# A nanobody against endoribonuclease Nob1

The surface of endoribonuclease Nob1 covered by this nanobody centred on a helix with exposed hydrophobic side chains, the loop following it and a nearby acidic loop. All structures and binding effects described here were predicted by computation, and none was measured.

Target sequence: MFVIDTSAILSRRISIADDNYIFTPGVISEIKKGKLKIILDSVPLNIKMPGIDSINAVIKAANETGDLHVLSNVDIEVIAMAYEIHGIIISDDYAIQNVARHMHIKYEGADLKTIDKKLKWRYRCTGCRRVYNDYIETCPVCGHKTKRFTYK

Starting nanobody sequence: QVQLQESGGGLVQPGGSLRLSCAASGFTISSYGMSWVRQAPGEGREWVSSIMAGDGSALYDDSVKGRFTIARDNVKNTLYLLMDSLKSDDTAVYYCVTVLGRGSSRGREEVWGQGTQVTVSS

Predicted structure:
């Protein structure tokens, strides 16, 4: 399960309809206008709020790393959600990453290539349905493109 | 009660066309944003297209832009997805979806159809 910060949504490198991605209410509220807001208002989303104990744990950890003053309440919400569910944070924010590291929470940049390497992605040919464990754009058997999916 | 019911899926050859329908009951579709999402076996859900409440402005994922058209019929209270130039990549179960209420997690009422299978195979 991935917990997505606002910058990762704005980069449009994730499929927001995918139920492997968790959003906190604070992250959703930061998207106020434009095409993305329209999509978010009409598509079911996996929205979860972390518990107070998780939030307090993150505040304590951020104070210990010295990052508390640069983290928003929304940032704390994201880290706390990942802490609570043992999820992976998707964010390029150094302060989020630093606190996550301190708390032993896994994190990734919003770069889809990095996400692809660490989510055991498998690839299925859209024509003959053969499955490949490594990235291959074109099926060597039938010539159709492959489509990625997550395996766990 | 609020319901969405999809139909019009089927087996089609590459390059073919299909029209999906989504009959809505219990609410007025022109008053809400409506979307199509799709999911192939073993894959995550993908957003396909949305149509705005009111003026009916449409948005499309880049992978379907120029090939798919979202439309609605306010008299029949029905949403459509017109699919042209179908590819094997388009094989999935297609869902009609909407969110009633406010755009926050509090007060969101998420409505799914049952889905209709589209299979693009030679």
């Amino acid at each position: 399960m991935f917990v997505i910060d606002t910058s990762a949504i704005l980069s449009r490198r994730i499929s927001i309809a995918d139920d492997n991605y968790i959003f906190t209410p604070g992250v959703i509220s930061e998207i106020k206008k434009g095409k993305l807001k329209i999509i978010l208002d009409s598509v079911p989303l996996n929205i979860k709020m972390p518990g107070i104990d998780s939030i307090n744990a993150v505040i304590k950890a951020a104070n210990e790393t010295g990052d508390l003053h640069v983290l928003s309440n929304v940032d704390i919400e994201v880290i706390a959600m990942a802490y609570e569910i043992h999820g992976i944070i998707i964010s390029d924010d150094y302060a989020i990453q630093n606190v996550a590291r301190h708390m032993h929470i896994k994190y990734e940049g919003a770069d889809l290539k990095t996400i692809d390497k660490k989510l055991k992605w498998r690839y299925r040919c859209t024509g003959c349905r053969r499955v490949y464990n490594d990235y291959i754009e074109t099926c060597p058997v039938c010539g159709h493109k492959t489509k990625r999916f997550t395996y766990k | 009660q609020v319901q969405l019911q999809e139909s019009g899926g089927g087996l089609v050859q590459p390059g073919g066309s299909l029209r999906l329908s989504c009959a809505a009951s219990g609410f007025t579709i022109s008053s809400y944003g409506m979307s199509w999402v799709r999911q192939a076996p073993g894959e995550g859900r993908e957003w396909v297209s949305s149509i705005m409440a009111g003026d009916g402005s449409a948005l499309y994922d880049d992978s379907v832009k120029g090939r798919f058209t979202i439309a609605r019929d306010n008299v029949k209270n029905t949403l459509y997805l017109l699919m042209d130039s179908l590819k094997s990549d388009d094989t999935a179960v297609y869902y009609c979806v909407t969110v009633l209420g406010r755009g926050s997690s509090r007060g969101r009422e998420e409505v799914w159809g049952q889905g209709t299978q589209v299979t693009v195979s030679s």

Residues are numbered sequentially along each chain, without an antibody numbering scheme. At the start, binder W47, M52 and L59 covered the target helix around K35, I38 and I39, while binder S35 hydrogen-bonded to target S42. CDR3 lay along the target from L40 to I47, and framework R45 formed a salt bridge with target D19. Each candidate was compared with the working design, the best variant up to that point.

## G33Y+R108Y

As long as G33Y+R108Y was included, the binder was predicted to fall far short of the starting design. Binder G33 in CDR1 had only grazed target S42, whereas R108 in CDR3 had hydrogen-bonded to the backbone of target L40 and V43 and rested against L45 and I47. The candidate could not be placed reliably. Losing the arginine's bonds was a plausible cause, although added bulk at position 33 may also have mattered.

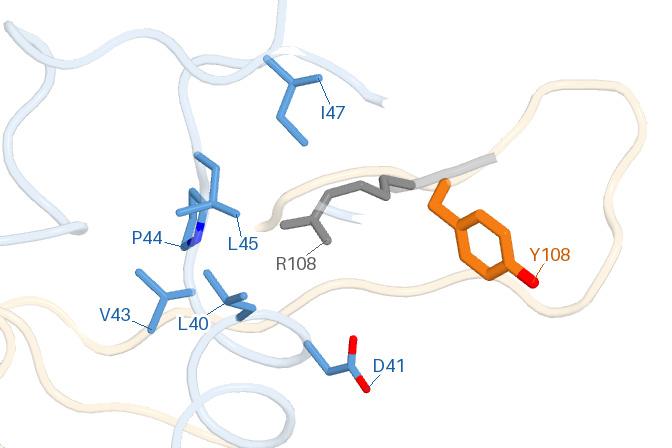
R108Y laid onto the earlier design's pose, with the old side chain gray, the new one orange and target residues, including L40, V43, L45 and I47, blue. Dashes in these pictures mark polar contacts in a single prediction; the text follows the consensus of the predictions, so the two can differ.

## M52I+V99I

In the M52I+V99I variant, the binder's predicted hold on the target was weaker. Binder M52 in CDR2 had touched target I38, and V99 in CDR3 had fitted against target D41, S42 and V43. Both replacements preserved hydrophobicity while changing shape, but the modelled arrangement was too uncertain to show what either did.

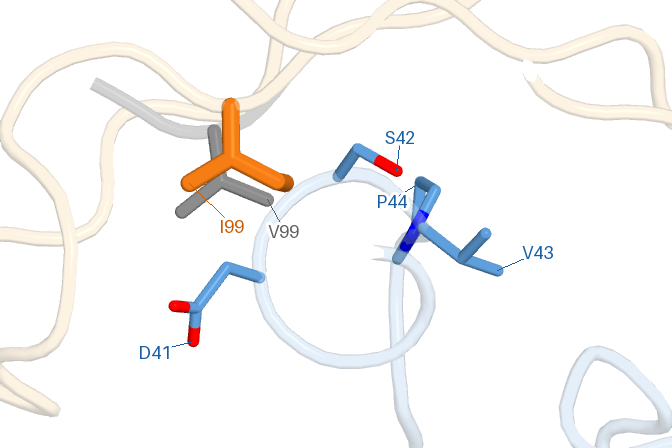
V99I beside target D41, S42, V43 and P44.

## M52D

Against the target, the M52D variant was predicted to perform far better than the working design, and it was carried forward. Aspartate touched target I38 as methionine had, and binder L59 gained contact with target I39. A shorter, polar side chain may have let CDR2 settle more closely on the helix. No salt bridge appeared at this position to explain a benefit from the charge.

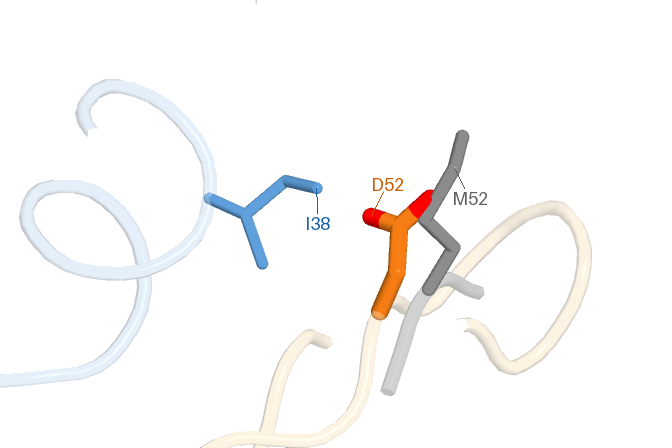
M52D beside target I38.

## D52L+R106W

Following D52L+R106W, predicted binding was greatly reduced. Leucine kept the contact with target I38, and tryptophan in CDR3 lay against target P25 and M49, where arginine had only brushed P25. However, the backbone of binder W47 lost a hydrogen bond to target S15. The added hydrophobic contact evidently did not compensate for the pair's costs.

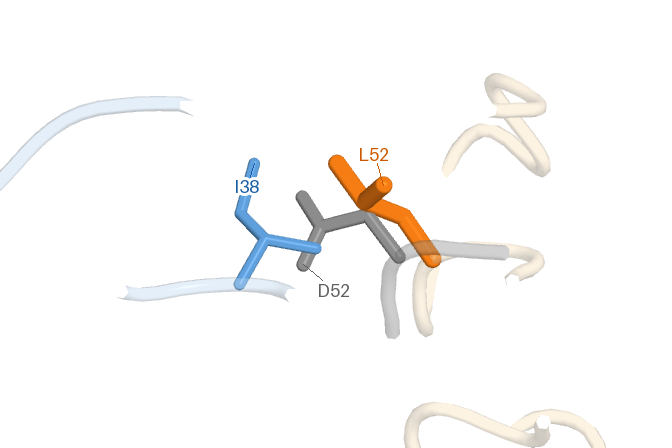
D52L beside target I38.

## T98N

With T98N included, the binder was expected to underperform the working design by a wide margin. Binder T98 had made only glancing contact with target S42, and the candidate had no dependable placement. So slight a contact did not explain the loss. The branched threonine may instead have supported the base of CDR3.

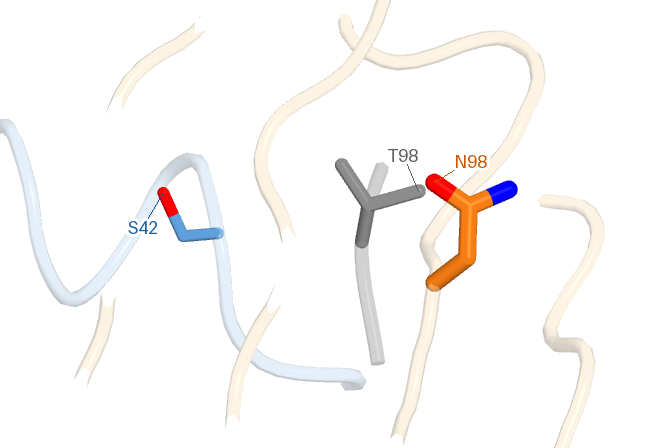
T98N near target S42.

## R108K

In the R108K variant, the modelled hold on the target was much weaker. Lysine kept the positive charge but made no lasting contact, giving up arginine's hydrogen bonds to the backbone of target L40 and V43. The binder shifted, and its R106 reached target L40 and D41, while its E110 lost a hydrogen bond to the backbone of target L45. This isolated replacement suggested that the site needed the reach and hydrogen-bonding geometry of arginine's guanidinium group.

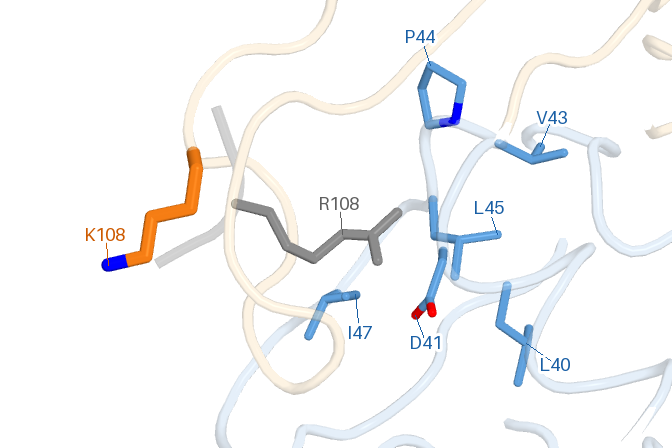
R108K beside target L40, V43, L45 and I47.

## D52V+S105I

Against the target, the D52V+S105I variant performed worse than the working design in the predictions. Valine still touched target I38. In CDR3, S105 had contacted target I28 in the working design, and isoleucine extended that contact to P25 and I47. Removing the aspartate may have outweighed the added packing, although the two effects were not separated.

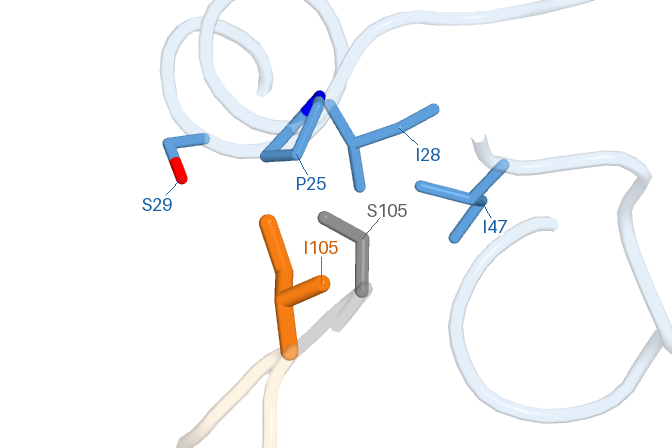
S105I among target P25, I28, S29 and I47.

## S35N+R106Y

Following S35N+R106Y, computed binding fell sharply. Asparagine kept serine's hydrogen bond to target S42, added another to its backbone and touched V43. Tyrosine lost even the arginine's light contact with target P25. The binder shifted, so that its V99 gained a backbone hydrogen bond with target S42 while its R108 and E110 let go of target L45. The new local bonds may have come at the expense of the wider fit.

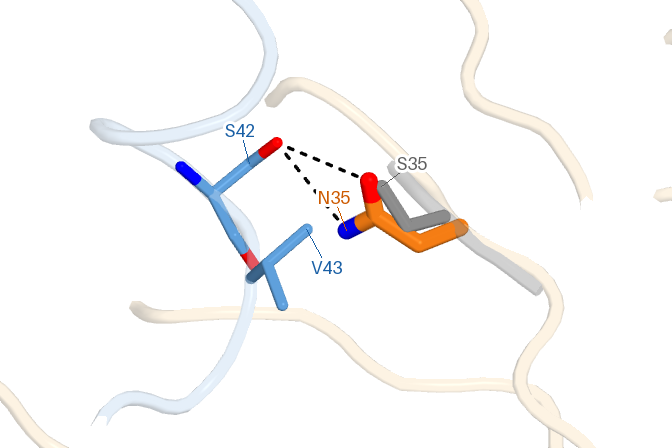
S35N beside target S42 and V43.

## S105W

As long as S105W was included, the binder was predicted to outbind the working design, and this replacement was retained alongside M52D. Where serine had touched target I28, tryptophan lay against target P25, I47 and M49. Its broad indole ring probably covered this nonpolar patch more effectively than a small hydroxyl side chain could.

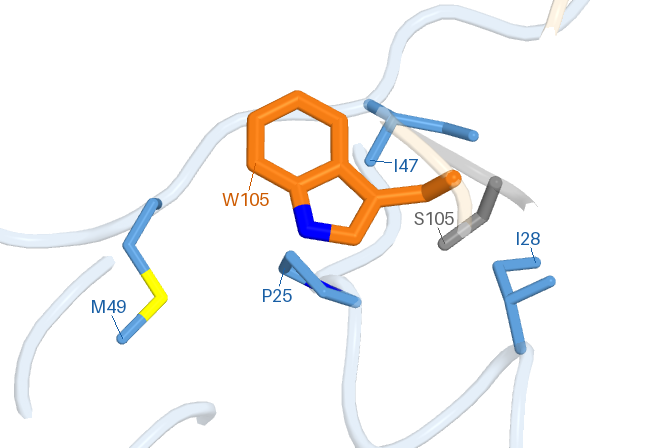
S105W among target P25, I28, I47 and M49.

## S50M+R108Y

In the S50M+R108Y variant, the predicted hold was far weaker. Binder S50 in CDR2 had sat at the edge of contact with target I38, I39, S42 and V43, while R108 had bonded to the target backbone. No reliable arrangement emerged. Methionine may have crowded the helix, but losing the arginine could have been enough on its own.

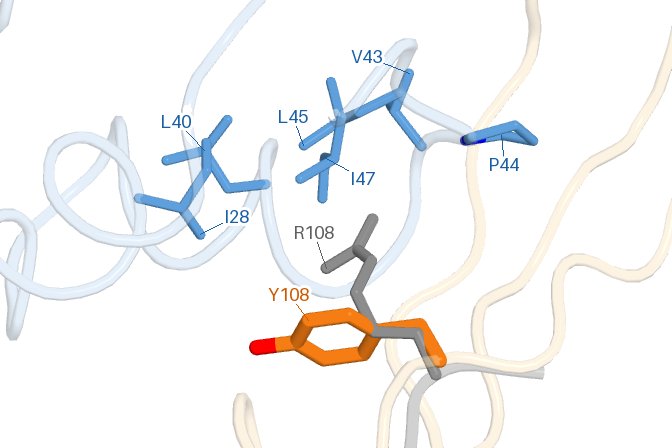
R108Y laid onto the earlier design's pose, near target I28, L40, V43, L45 and I47.

## S50R

Against the target, the S50R variant was computed to perform far worse than the working design. Serine had lightly bordered the target from I38 to V43, and with arginine the complex could not be modelled with confidence. The likely difficulty was fitting a long, charged side chain into a confined and largely nonpolar space.

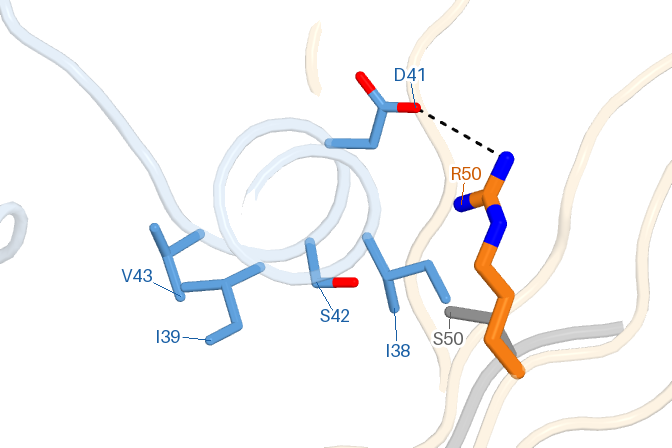
S50R near target I38, I39, D41, S42 and V43.

## G101R+E110D

Following G101R+E110D, predicted binding was enhanced, and both CDR3 replacements entered the working design. Position 101 made no persistent target contact as either glycine or arginine. The shorter acid at 110 stayed against target P44 but lost the hydrogen bond to the L45 backbone, while binder V99 gained contact with target P44. These changes did not clearly explain the gain, and neither replacement could be credited alone.

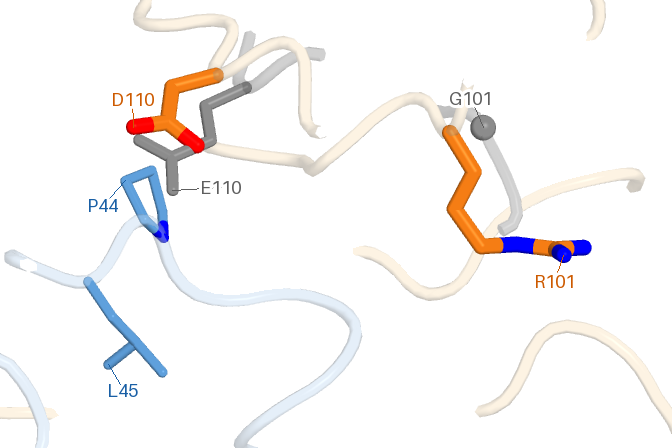
G101R and E110D with target P44 and L45.

## S35D

With S35D included, the binder was expected to trail the working design badly. Serine had both touched and hydrogen-bonded to target S42, whereas the aspartate candidate had no trustworthy placement. Burying a larger, charged group against a neutral partner was probably costly.

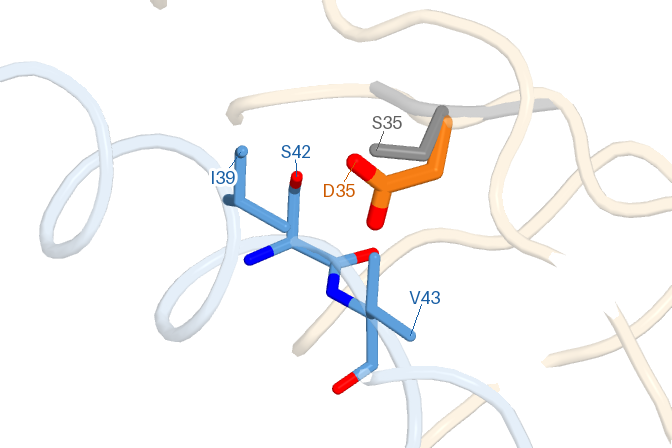
S35D laid onto the earlier design's pose, near target I39, S42 and V43.

## S35A+R108Q

In the S35A+R108Q variant, the computed hold was much weaker. Alanine touched target S42 without serine's hydrogen bond, and glutamine bonded to the backbone of target L45 instead of L40 and V43. The binder shifted, and its S50 and R102 took over the abandoned partners. Meanwhile, framework G42 and R45 lost backbone hydrogen bonds with target K152 and D18, respectively. The substitute bonds apparently could not make up for the original fit.

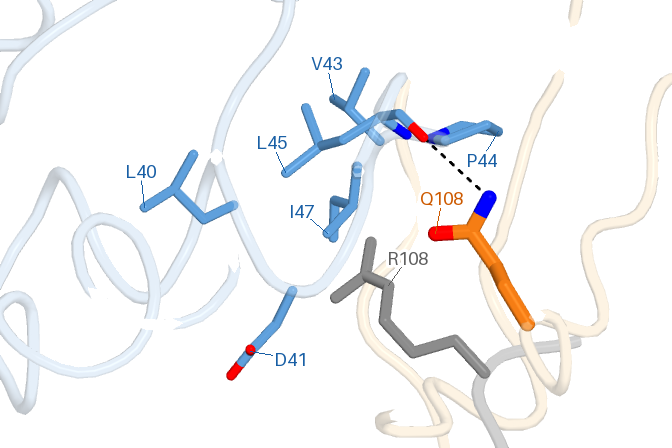
R108Q beside target L40, V43, L45 and I47.

## V99I

Against the target, the V99I variant was predicted to perform worse than the working design. Isoleucine kept valine's contacts with target D41, S42 and V43 but lost P44. Binder R45 gained a hydrogen bond to the backbone of target A17, while binder S35, G42 and E43 lost interactions with target S42, K152 and F149, respectively. The extra carbon may have disturbed an already close fit, consistent with the earlier M52I+V99I result.

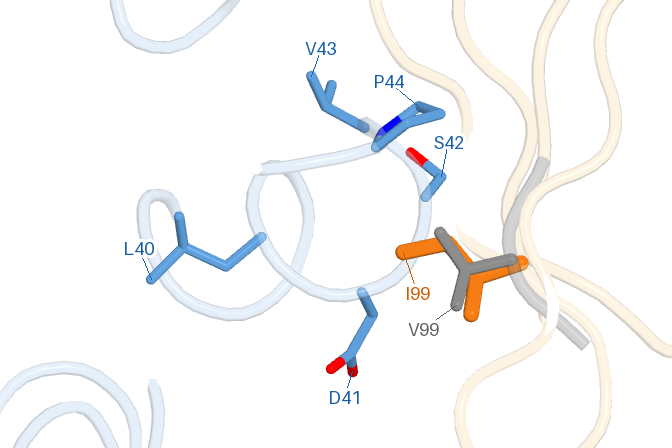
V99I beside target L40, D41, S42, V43 and P44.

## The resulting design

The best design in the series carried M52D+G101R+S105W+E110D. It ranked far above the start in predicted binding, and its interface was modelled with confidence.

Final nanobody sequence: QVQLQESGGGLVQPGGSLRLSCAASGFTISSYGMSWVRQAPGEGREWVSSIDAGDGSALYDDSVKGRFTIARDNVKNTLYLLMDSLKSDDTAVYYCVTVLRRGSWRGREDVWGQGTQVTVSS

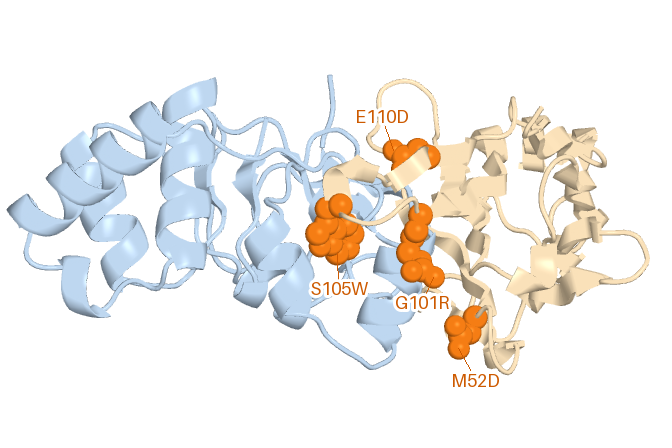
The whole final complex, with the target pale blue, the binder pale orange and the side chains that differ from the start as orange spheres.

## What this surface favored

The predictions favored arginine at binder position 108 to engage the backbone of target L40 and V43, and tryptophan at 105 to cover target P25 and I47. Along the helix they favored compact binder residues: serine at 35 to bond with target S42, serine at 50, aspartate at 52 and valine at 99. Threonine was preferred to asparagine at 98, while R101 and D110 were supported only as a pair.

Binder V97, V99, D110 and W112 surrounded target P44. Framework E43, R45 and D61 formed salt bridges with target R124, D19 and K147, respectively, although no candidate tested their importance.

The predictions argued against replacing binder R108, even with lysine, and against adding bulk or charge at 35 and 50 or enlarging V99. Hydrophobic residues at 52 also fared poorly, although only methionine was compared with aspartate in isolation. Added hydrophobic bulk was favored at binder position 105, while the side chains tested close to the helix were best kept small.